Student: How can a binder satisfy a site that mixes exposed strand edges, which need hydrogen-bond partners, with a helix bearing both greasy and charged side chains? The target is a DUF4440 domain-containing protein from unclassified Verrucomicrobiota.

Target: MDRGGLGFNRCDGYRRLYLSQRNSHMKRVIPYIVITVALLSFAFGQSAIQKESGNSKSEQEVRQAIGKYRAALLRRDIPAMQQIWTDDYFFVTAAGEMLTKAQHLANLKSGTTTLESINEEEELKVRIHQNTAVATSRVTIKGQYSGQQTSGQYRSIHIWVKGPTGWQLVANQLTALTPK

Starting minibinder, 93 residues: DYSALEKLEIVVNSDSDEADIEIEFVSDDKLLHIYTQHVTGLPKGEAAIKVDLTDTLKKLPKDVKNLRLLITVTIKGKTNYILVDPDGKFASN

Computed backbone of the complex, before any changes:
Amino acid sequence: MDRGGLGFNRCDGYRRLYLSQRNSHMKRVIPYIVITVALLSFAFGQSAIQKESGNSKSEQEVRQAIGKYRAALLRRDIPAMQQIWTDDYFFVTAAGEMLTKAQHLANLKSGTTTLESINEEEELKVRIHQNTAVATSRVTIKGQYSGQQTSGQYRSIHIWVKGPTGWQLVANQLTALTPK
Amino acid sequence: DYSALEKLEIVVNSDSDEADIEIEFVSDDKLLHIYTQHVTGLPKGEAAIKVDLTDTLKKLPKDVKNLRLLITVTIKGKTNYILVDPDGKFASN
């Protein structure tokens, strides 16, 4: 039962919000080493070894930037978007329309781009290449872009670059997914 | 009057025993406050997370207009963002 939307059901003085989240899981098997103090150090290092990309800090920063971006997008926070998007930012809609930074800001300001929810259907994938990051996601979005109803499931790709003030979004593209 | 937002239950359906909740209180376009809650011990399947915002609402300016809540729920690395108004409708303006 997937009710990704909002519904208020009064009960016991609490208002209810229904949020459907299915998490598939696969617990990592961590081998145990019996030596006490060295074991704790090696177990810690084994966890760090699983993140041997050397970019785990950068990956965390980009994940945080994506969260801030999505929150600002939903709030239609124009000053935040001006700082998050690079001057040459562009967005390719699921309909294949190319929007510049100025066009996307105008749509947010006027309300012709208005999102109600964004729900991740799988964990974000972030790959770091020096000062550039490529992030992909699969999301269910409710709302509209450029006045077009955009409710549905999408795969997105983001290109982020790290500048003097932090990570900025250079490009975003949505590809519509056929519902299962 | 925003007293109807003091006590919320967020219903999730998951096989995780933990969740992170963030609620942004937004007036028009301005962020007023951020509430956070880390939840443990969730049963598998459907669960209701109780959220008490009574003290948080007292911290807001007294003449807040057009209050909206941006609710973010993260469970096992997947994040859900929902923008709502005090009546429980999706924010459209």

Tutor: The structures and binding outcomes here are all computational estimates, with nothing measured. The binder's first strand pairs with target Arg15 and Leu17, and its sixth with target Glu116, Ile118 and Glu120. Its side chains also meet the target helix carrying Ala71, Leu74 and Arg75.

Student: What does Phe90Tyr do, at a binder loop position with no steady target contact?

Tutor: It scores level with the start, which remains the running best. Tyrosine finds no lasting partner either, so its hydroxyl probably has little to offer.

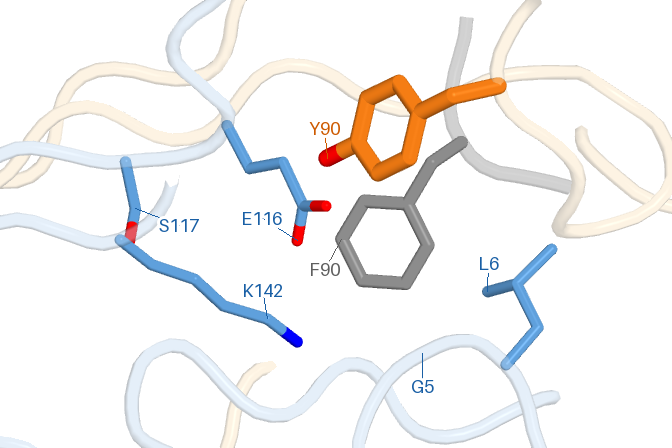
Phe90Tyr near target Glu116 and Ser117, with the old side chain gray, the new one orange and target residues blue. The close-ups each come from a single predicted structure, whose polar contacts are dashed; a bond that most other predictions lack is treated as absent in the text.

Student: And Ile10Phe + Ser14Asn? First-strand Ile10 grazes target Leu17, while loop residue Ser14 holds no contact.

Tutor: The prediction hardly moves. Phe10 rests against target Leu17 and Leu19, and Asn14 stays free. The added packing brings the pair no evident advantage.

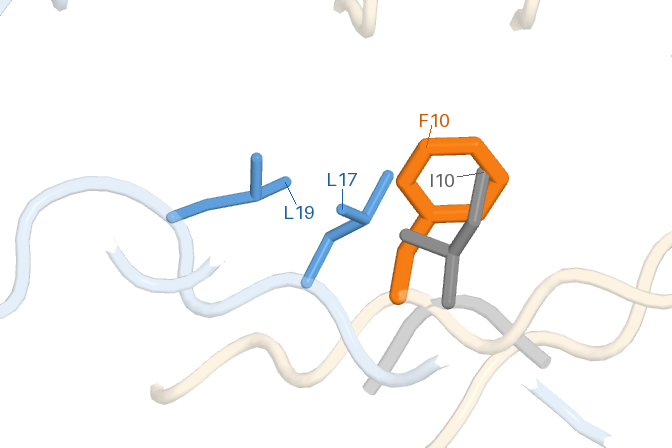
Ile10Phe beside target Leu17 and Leu19.

Student: Asn13, on the first strand, has no regular target partner. What about Asn13Tyr?

Tutor: It is computed to be neutral. The pose shifts and tyrosine reaches target Met26, perhaps too peripheral a contact to matter.

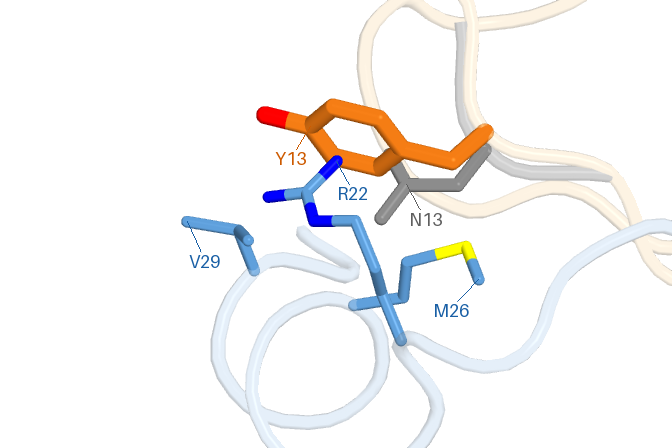
Asn13Tyr near target Arg22, Met26 and Val29, with the old binder laid onto the new pose.

Student: How does Lys76Gln + Lys78Tyr fare? Loop residue Lys76 brushes target Glu123, and sixth-strand Lys78 lies against Glu120, Glu122 and Glu123.

Tutor: This round scores below the running best. Gln76 loses contact, while Tyr78 leans on target Glu121 and Glu122. Removing two positive charges beside an acidic stretch plausibly hurts, though neither replacement can be blamed alone.

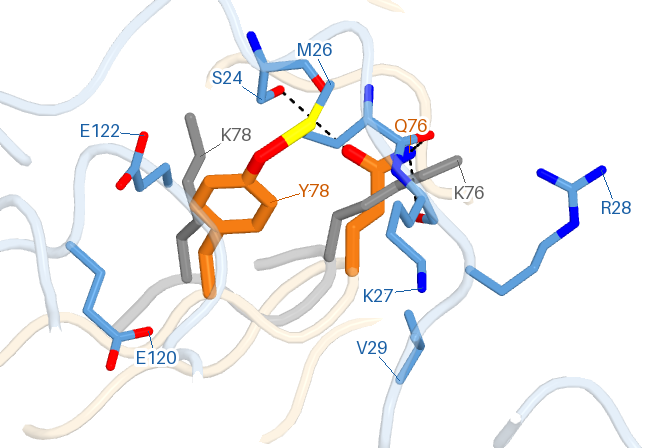
Lys76Gln + Lys78Tyr with target residues including Met26, Glu120 and Glu122.

Student: What of Ser14Gln + Glu24Asp? Ser14 is unengaged, and second-strand Glu24 forms a salt bridge with target Arg75.

Tutor: The result is about the same. Gln14 gains no partner, and Asp24 sits against Arg75 with the bridge intact, suggesting that a shorter acid can serve.

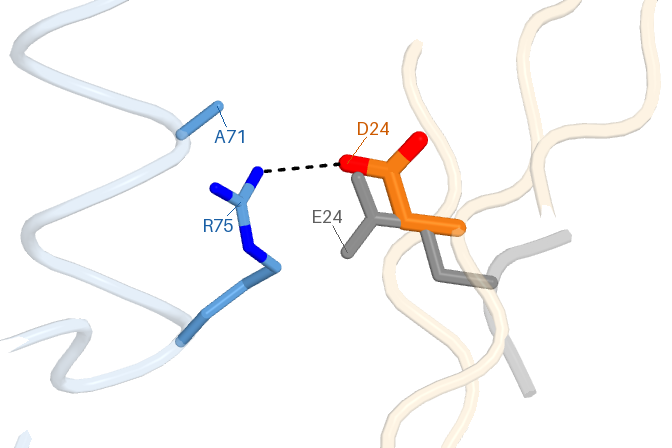
Glu24Asp beside target Ala71 and Arg75.

Student: What happens with Val12Trp, where the first-strand valine makes no stable target contact?

Tutor: It roughly ties the running best. Tryptophan settles on target Leu19, and binder Val84 meets target Leu17. These contacts don't explain why nothing is gained.

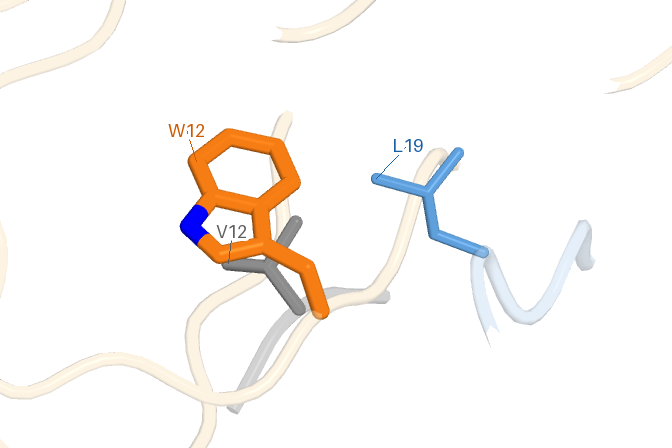
Val12Trp beside target Leu19, with the old binder superimposed on the new pose.

Student: And Asn13Gln + Ser16Asn, at strand and loop positions that both lack steady target contacts?

Tutor: The pair is computed to be neutral. Gln13 only skims target Ile33 and Asn16 stays free, so these polar swaps probably leave the interface much as it was.

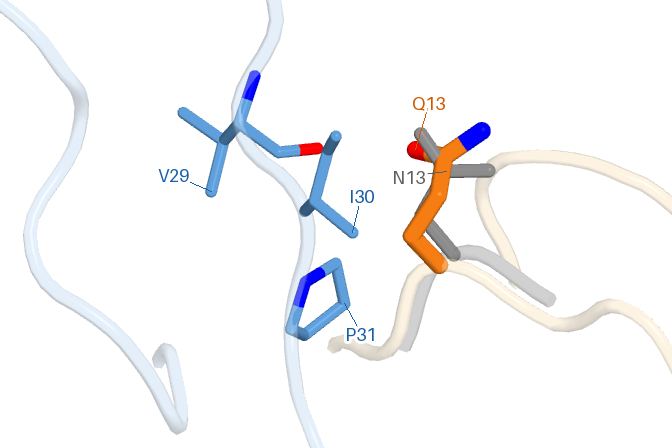
Asn13Gln near target Val29, Ile30 and Pro31, with the old binder laid onto the new pose.

Student: What does Glu24Trp do to the binder's salt bridge with target Arg75?

Tutor: It scores far below the running best. No reliable pose emerges, so new contacts can't be described. Tryptophan cannot supply the negative charge, and its bulk may also fit poorly against the helix.

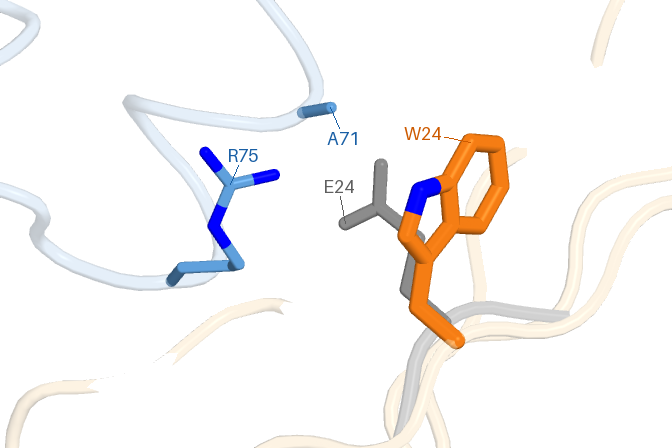
Glu24Trp near target Ala71 and Arg75, with the variant laid onto the earlier design's pose.

Student: How about Val12Met + Asn13Ile? Neither original residue holds on to the target.

Tutor: There is no appreciable change, and the start is still the running best. Met12 lies against target Leu19, while Ile13 finds nothing. As with tryptophan, reaching Leu19 from position 12 seems to add little.

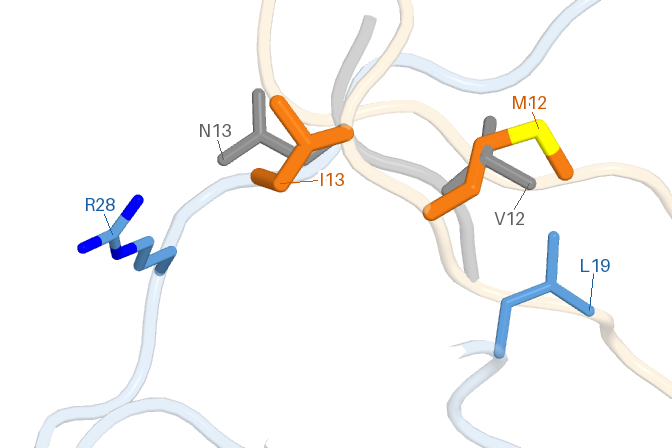
Val12Met + Asn13Ile near target Leu19 and Arg28, with the old binder superimposed on the new pose.

Student: Thr72, on the fifth strand, also lacks a steady target contact. What does Thr72Ile do?

Tutor: It is computed to be favorable and is carried forward as the running best. Ile72 lightly touches target Ala71. In the shifted pose, binder Leu31 meets target Arg75 and binder Lys78 reaches target Glu121, although binder Glu9 nears the like-charged target Asp12. A nonpolar side chain may help the sheet settle against the helix.

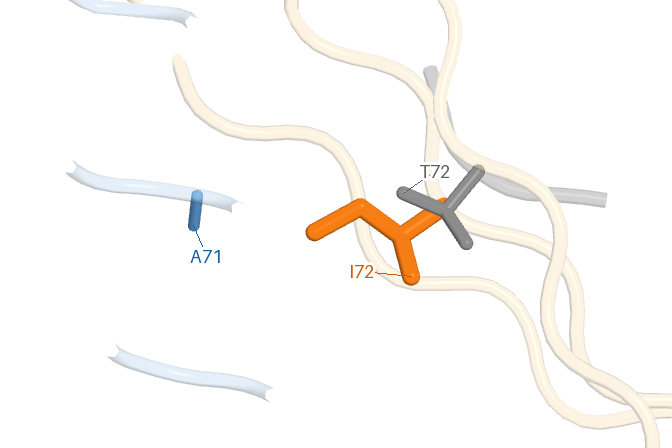
Thr72Ile beside target Ala71.

Student: On that background, what about Tyr81Val? This sixth-strand tyrosine lies against target Arg70, Leu74 and Ile118, and pairs with the Ile118 backbone.

Tutor: The variant scores far below the running best. Valine keeps the backbone hydrogen bond and the Leu74 contact, but loses the packing on Arg70 and Ile118. The large ring probably spans helix and strand in a way valine cannot.

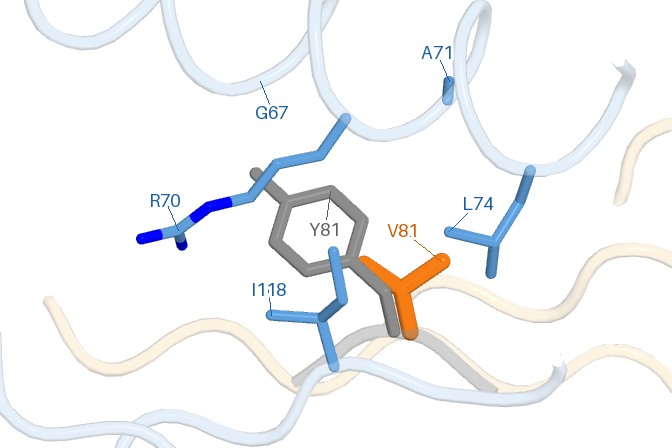
Tyr81Val among target Arg70, Leu74 and Ile118.

Student: And Phe90Pro? In the present pose, Phe90 just brushes target Leu19 and Glu116.

Tutor: It comes out about even and isn't kept. Proline retains a faint touch on Glu116. With tyrosine also neutral, this loop position appears to contribute little.

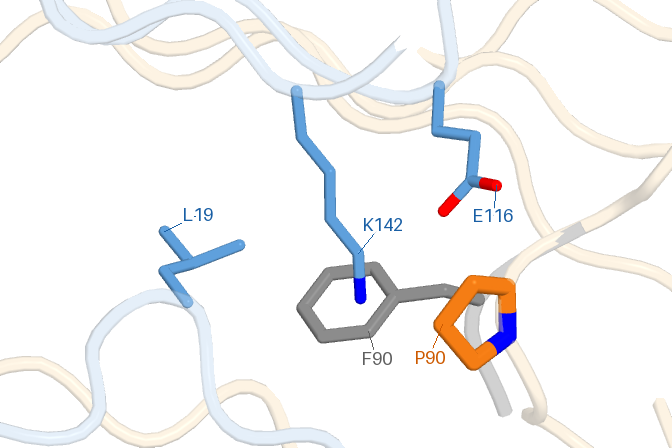
Phe90Pro near target Leu19, Glu116 and Lys142.

Student: What comes of Asp29Ala + Ile72Tyr? Loop residue Asp29 skims target Arg75, Arg76 and Asp77, and Ile72 grazes Ala71.

Tutor: Together they are computed to be strongly unfavorable. Ala29 rests on target Asp77 and Tyr72 on Ala71, but binder Leu31 loses Arg75, and the first strand loses packing on target Gly13 and Leu17. Tyrosine may wedge the sheet away, though this round doesn't separate the replacements.

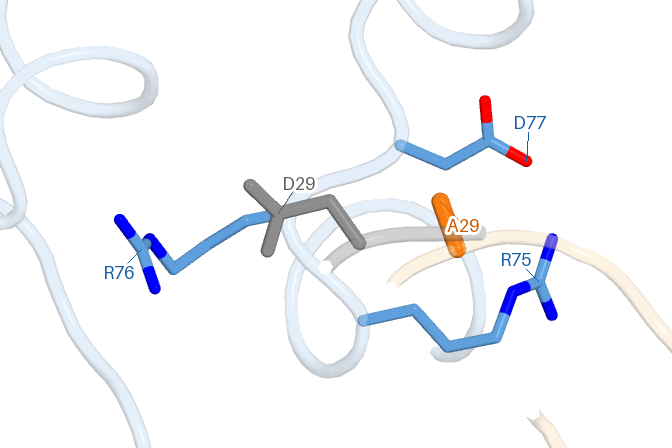
Asp29Ala beside target Arg75, Arg76 and Asp77.

Student: What about Lys76Ile, replacing the lysine that lightly touches target Glu123?

Tutor: That scores far below the running best. The pose shifts, and isoleucine makes only glancing contact with target Val37. Both variants lacking Lys76 fall behind, hinting that its attraction to the acidic loop matters, but so slight a contact doesn't explain the size of this drop.

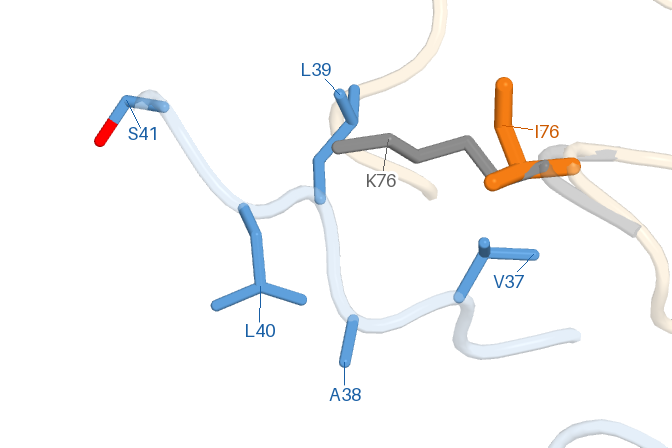
Lys76Ile near the target stretch from Val37 to Ser41.

Student: And Glu24Tyr + Pro86Gln? Glu24 bridges to target Arg75, and the backbone of loop residue Pro86 hydrogen-bonds to target Arg15.

Tutor: The prediction is strongly unfavorable. Neither new residue keeps a steady target contact. Losing the salt bridge would fit the tryptophan result, but the lost hydrogen bond could contribute too.

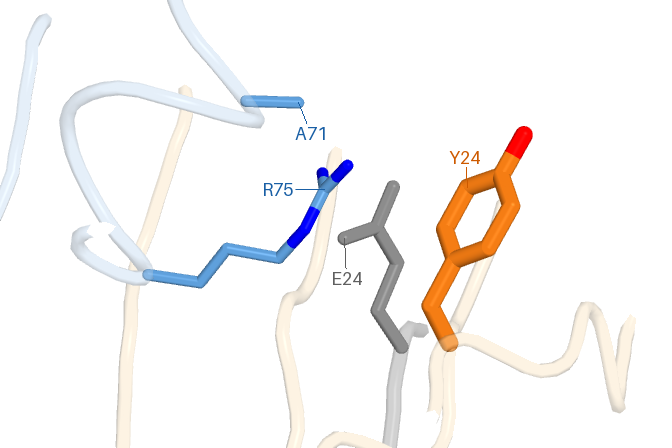
Glu24Tyr near target Ala71 and Arg75.

Student: How does Ile72Leu compare, given isoleucine's light contact with target Ala71?

Tutor: Leucine scores below it, so Ile72 stays. The Ala71 contact disappears. Since these side chains are isomers, shape probably matters as well as greasiness: isoleucine branches next to the backbone, which suits a strand, and lacks threonine's polar hydroxyl.

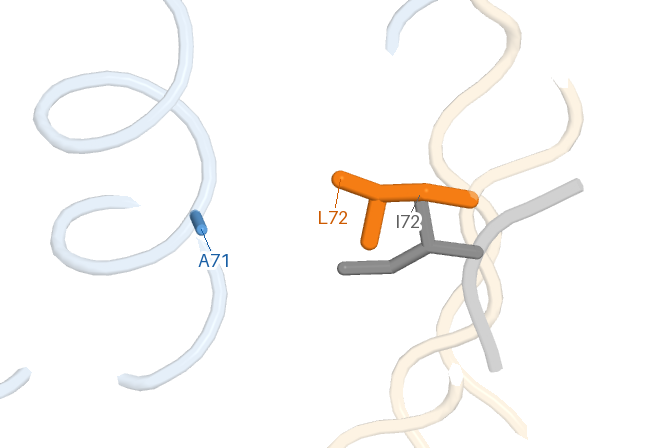
Ile72Leu beside target Ala71.

Student: What about Asp29Gly + Leu70Val? Asp29 brushes target Arg75, Arg76 and Asp77, while fifth-strand Leu70 lies against Ala71 and Leu74.

Tutor: The pair scores above the running best and takes its place. Gly29 keeps the same faint contacts, and Val70 retains only Leu74. Binder Tyr81 trades its contact with target Leu74 for one with Gly67. Smaller residues might let the sheet seat differently on the helix, but neither replacement can be credited separately.

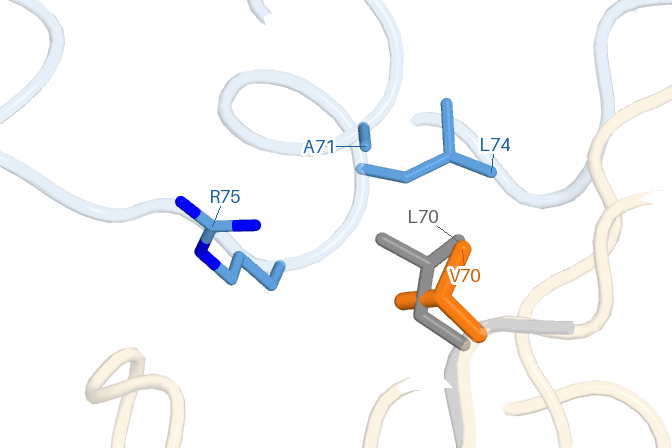
Leu70Val beside target Ala71, Leu74 and Arg75.

Student: Which design ranks highest overall?

Tutor: The one carrying Asp29Gly + Leu70Val + Thr72Ile. It scores far above the start, and its interface is predicted with confidence.

Its sequence: DYSALEKLEIVVNSDSDEADIEIEFVSDGKLLHIYTQHVTGLPKGEAAIKVDLTDTLKKLPKDVKNLRLVIIVTIKGKTNYILVDPDGKFASN

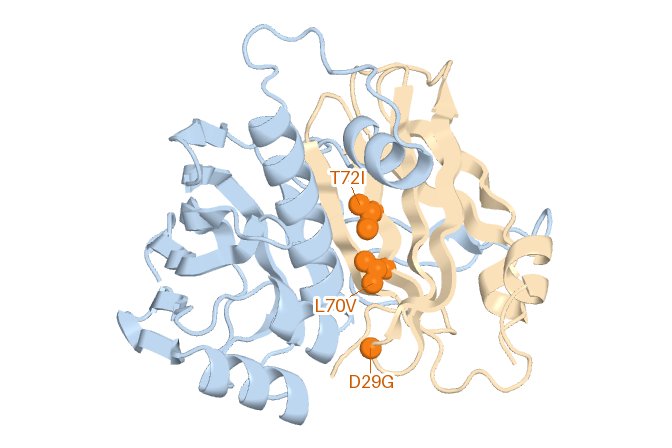
The whole final complex, with the target pale blue, the binder pale orange and the changes Asp29Gly + Leu70Val + Thr72Ile as orange spheres.

Student: So what does this target want from a binder?

Tutor: The predictions favor backbone pairing on both sides: binder Lys7, Glu9 and Val11 along target Arg15 and Leu17, and binder Thr79, Tyr81 and Leu83 along target Glu120, Ile118 and Glu116.

Against the target helix, they favor an acid at binder position 24 for Arg75, the broad tyrosine ring at 81, and isoleucine at 72, with valine at 70 and glycine at 29 supported only as a pair. Near the target's run of glutamates, they favor keeping binder Lys76 and probably Lys78.

They argue against aromatics at binder position 24, shrinking Tyr81 to valine, removing those positive charges, and placing leucine or possibly tyrosine at 72. Extra hydrophobic contact from positions 10, 12 and 13 brings no predicted gain in binding.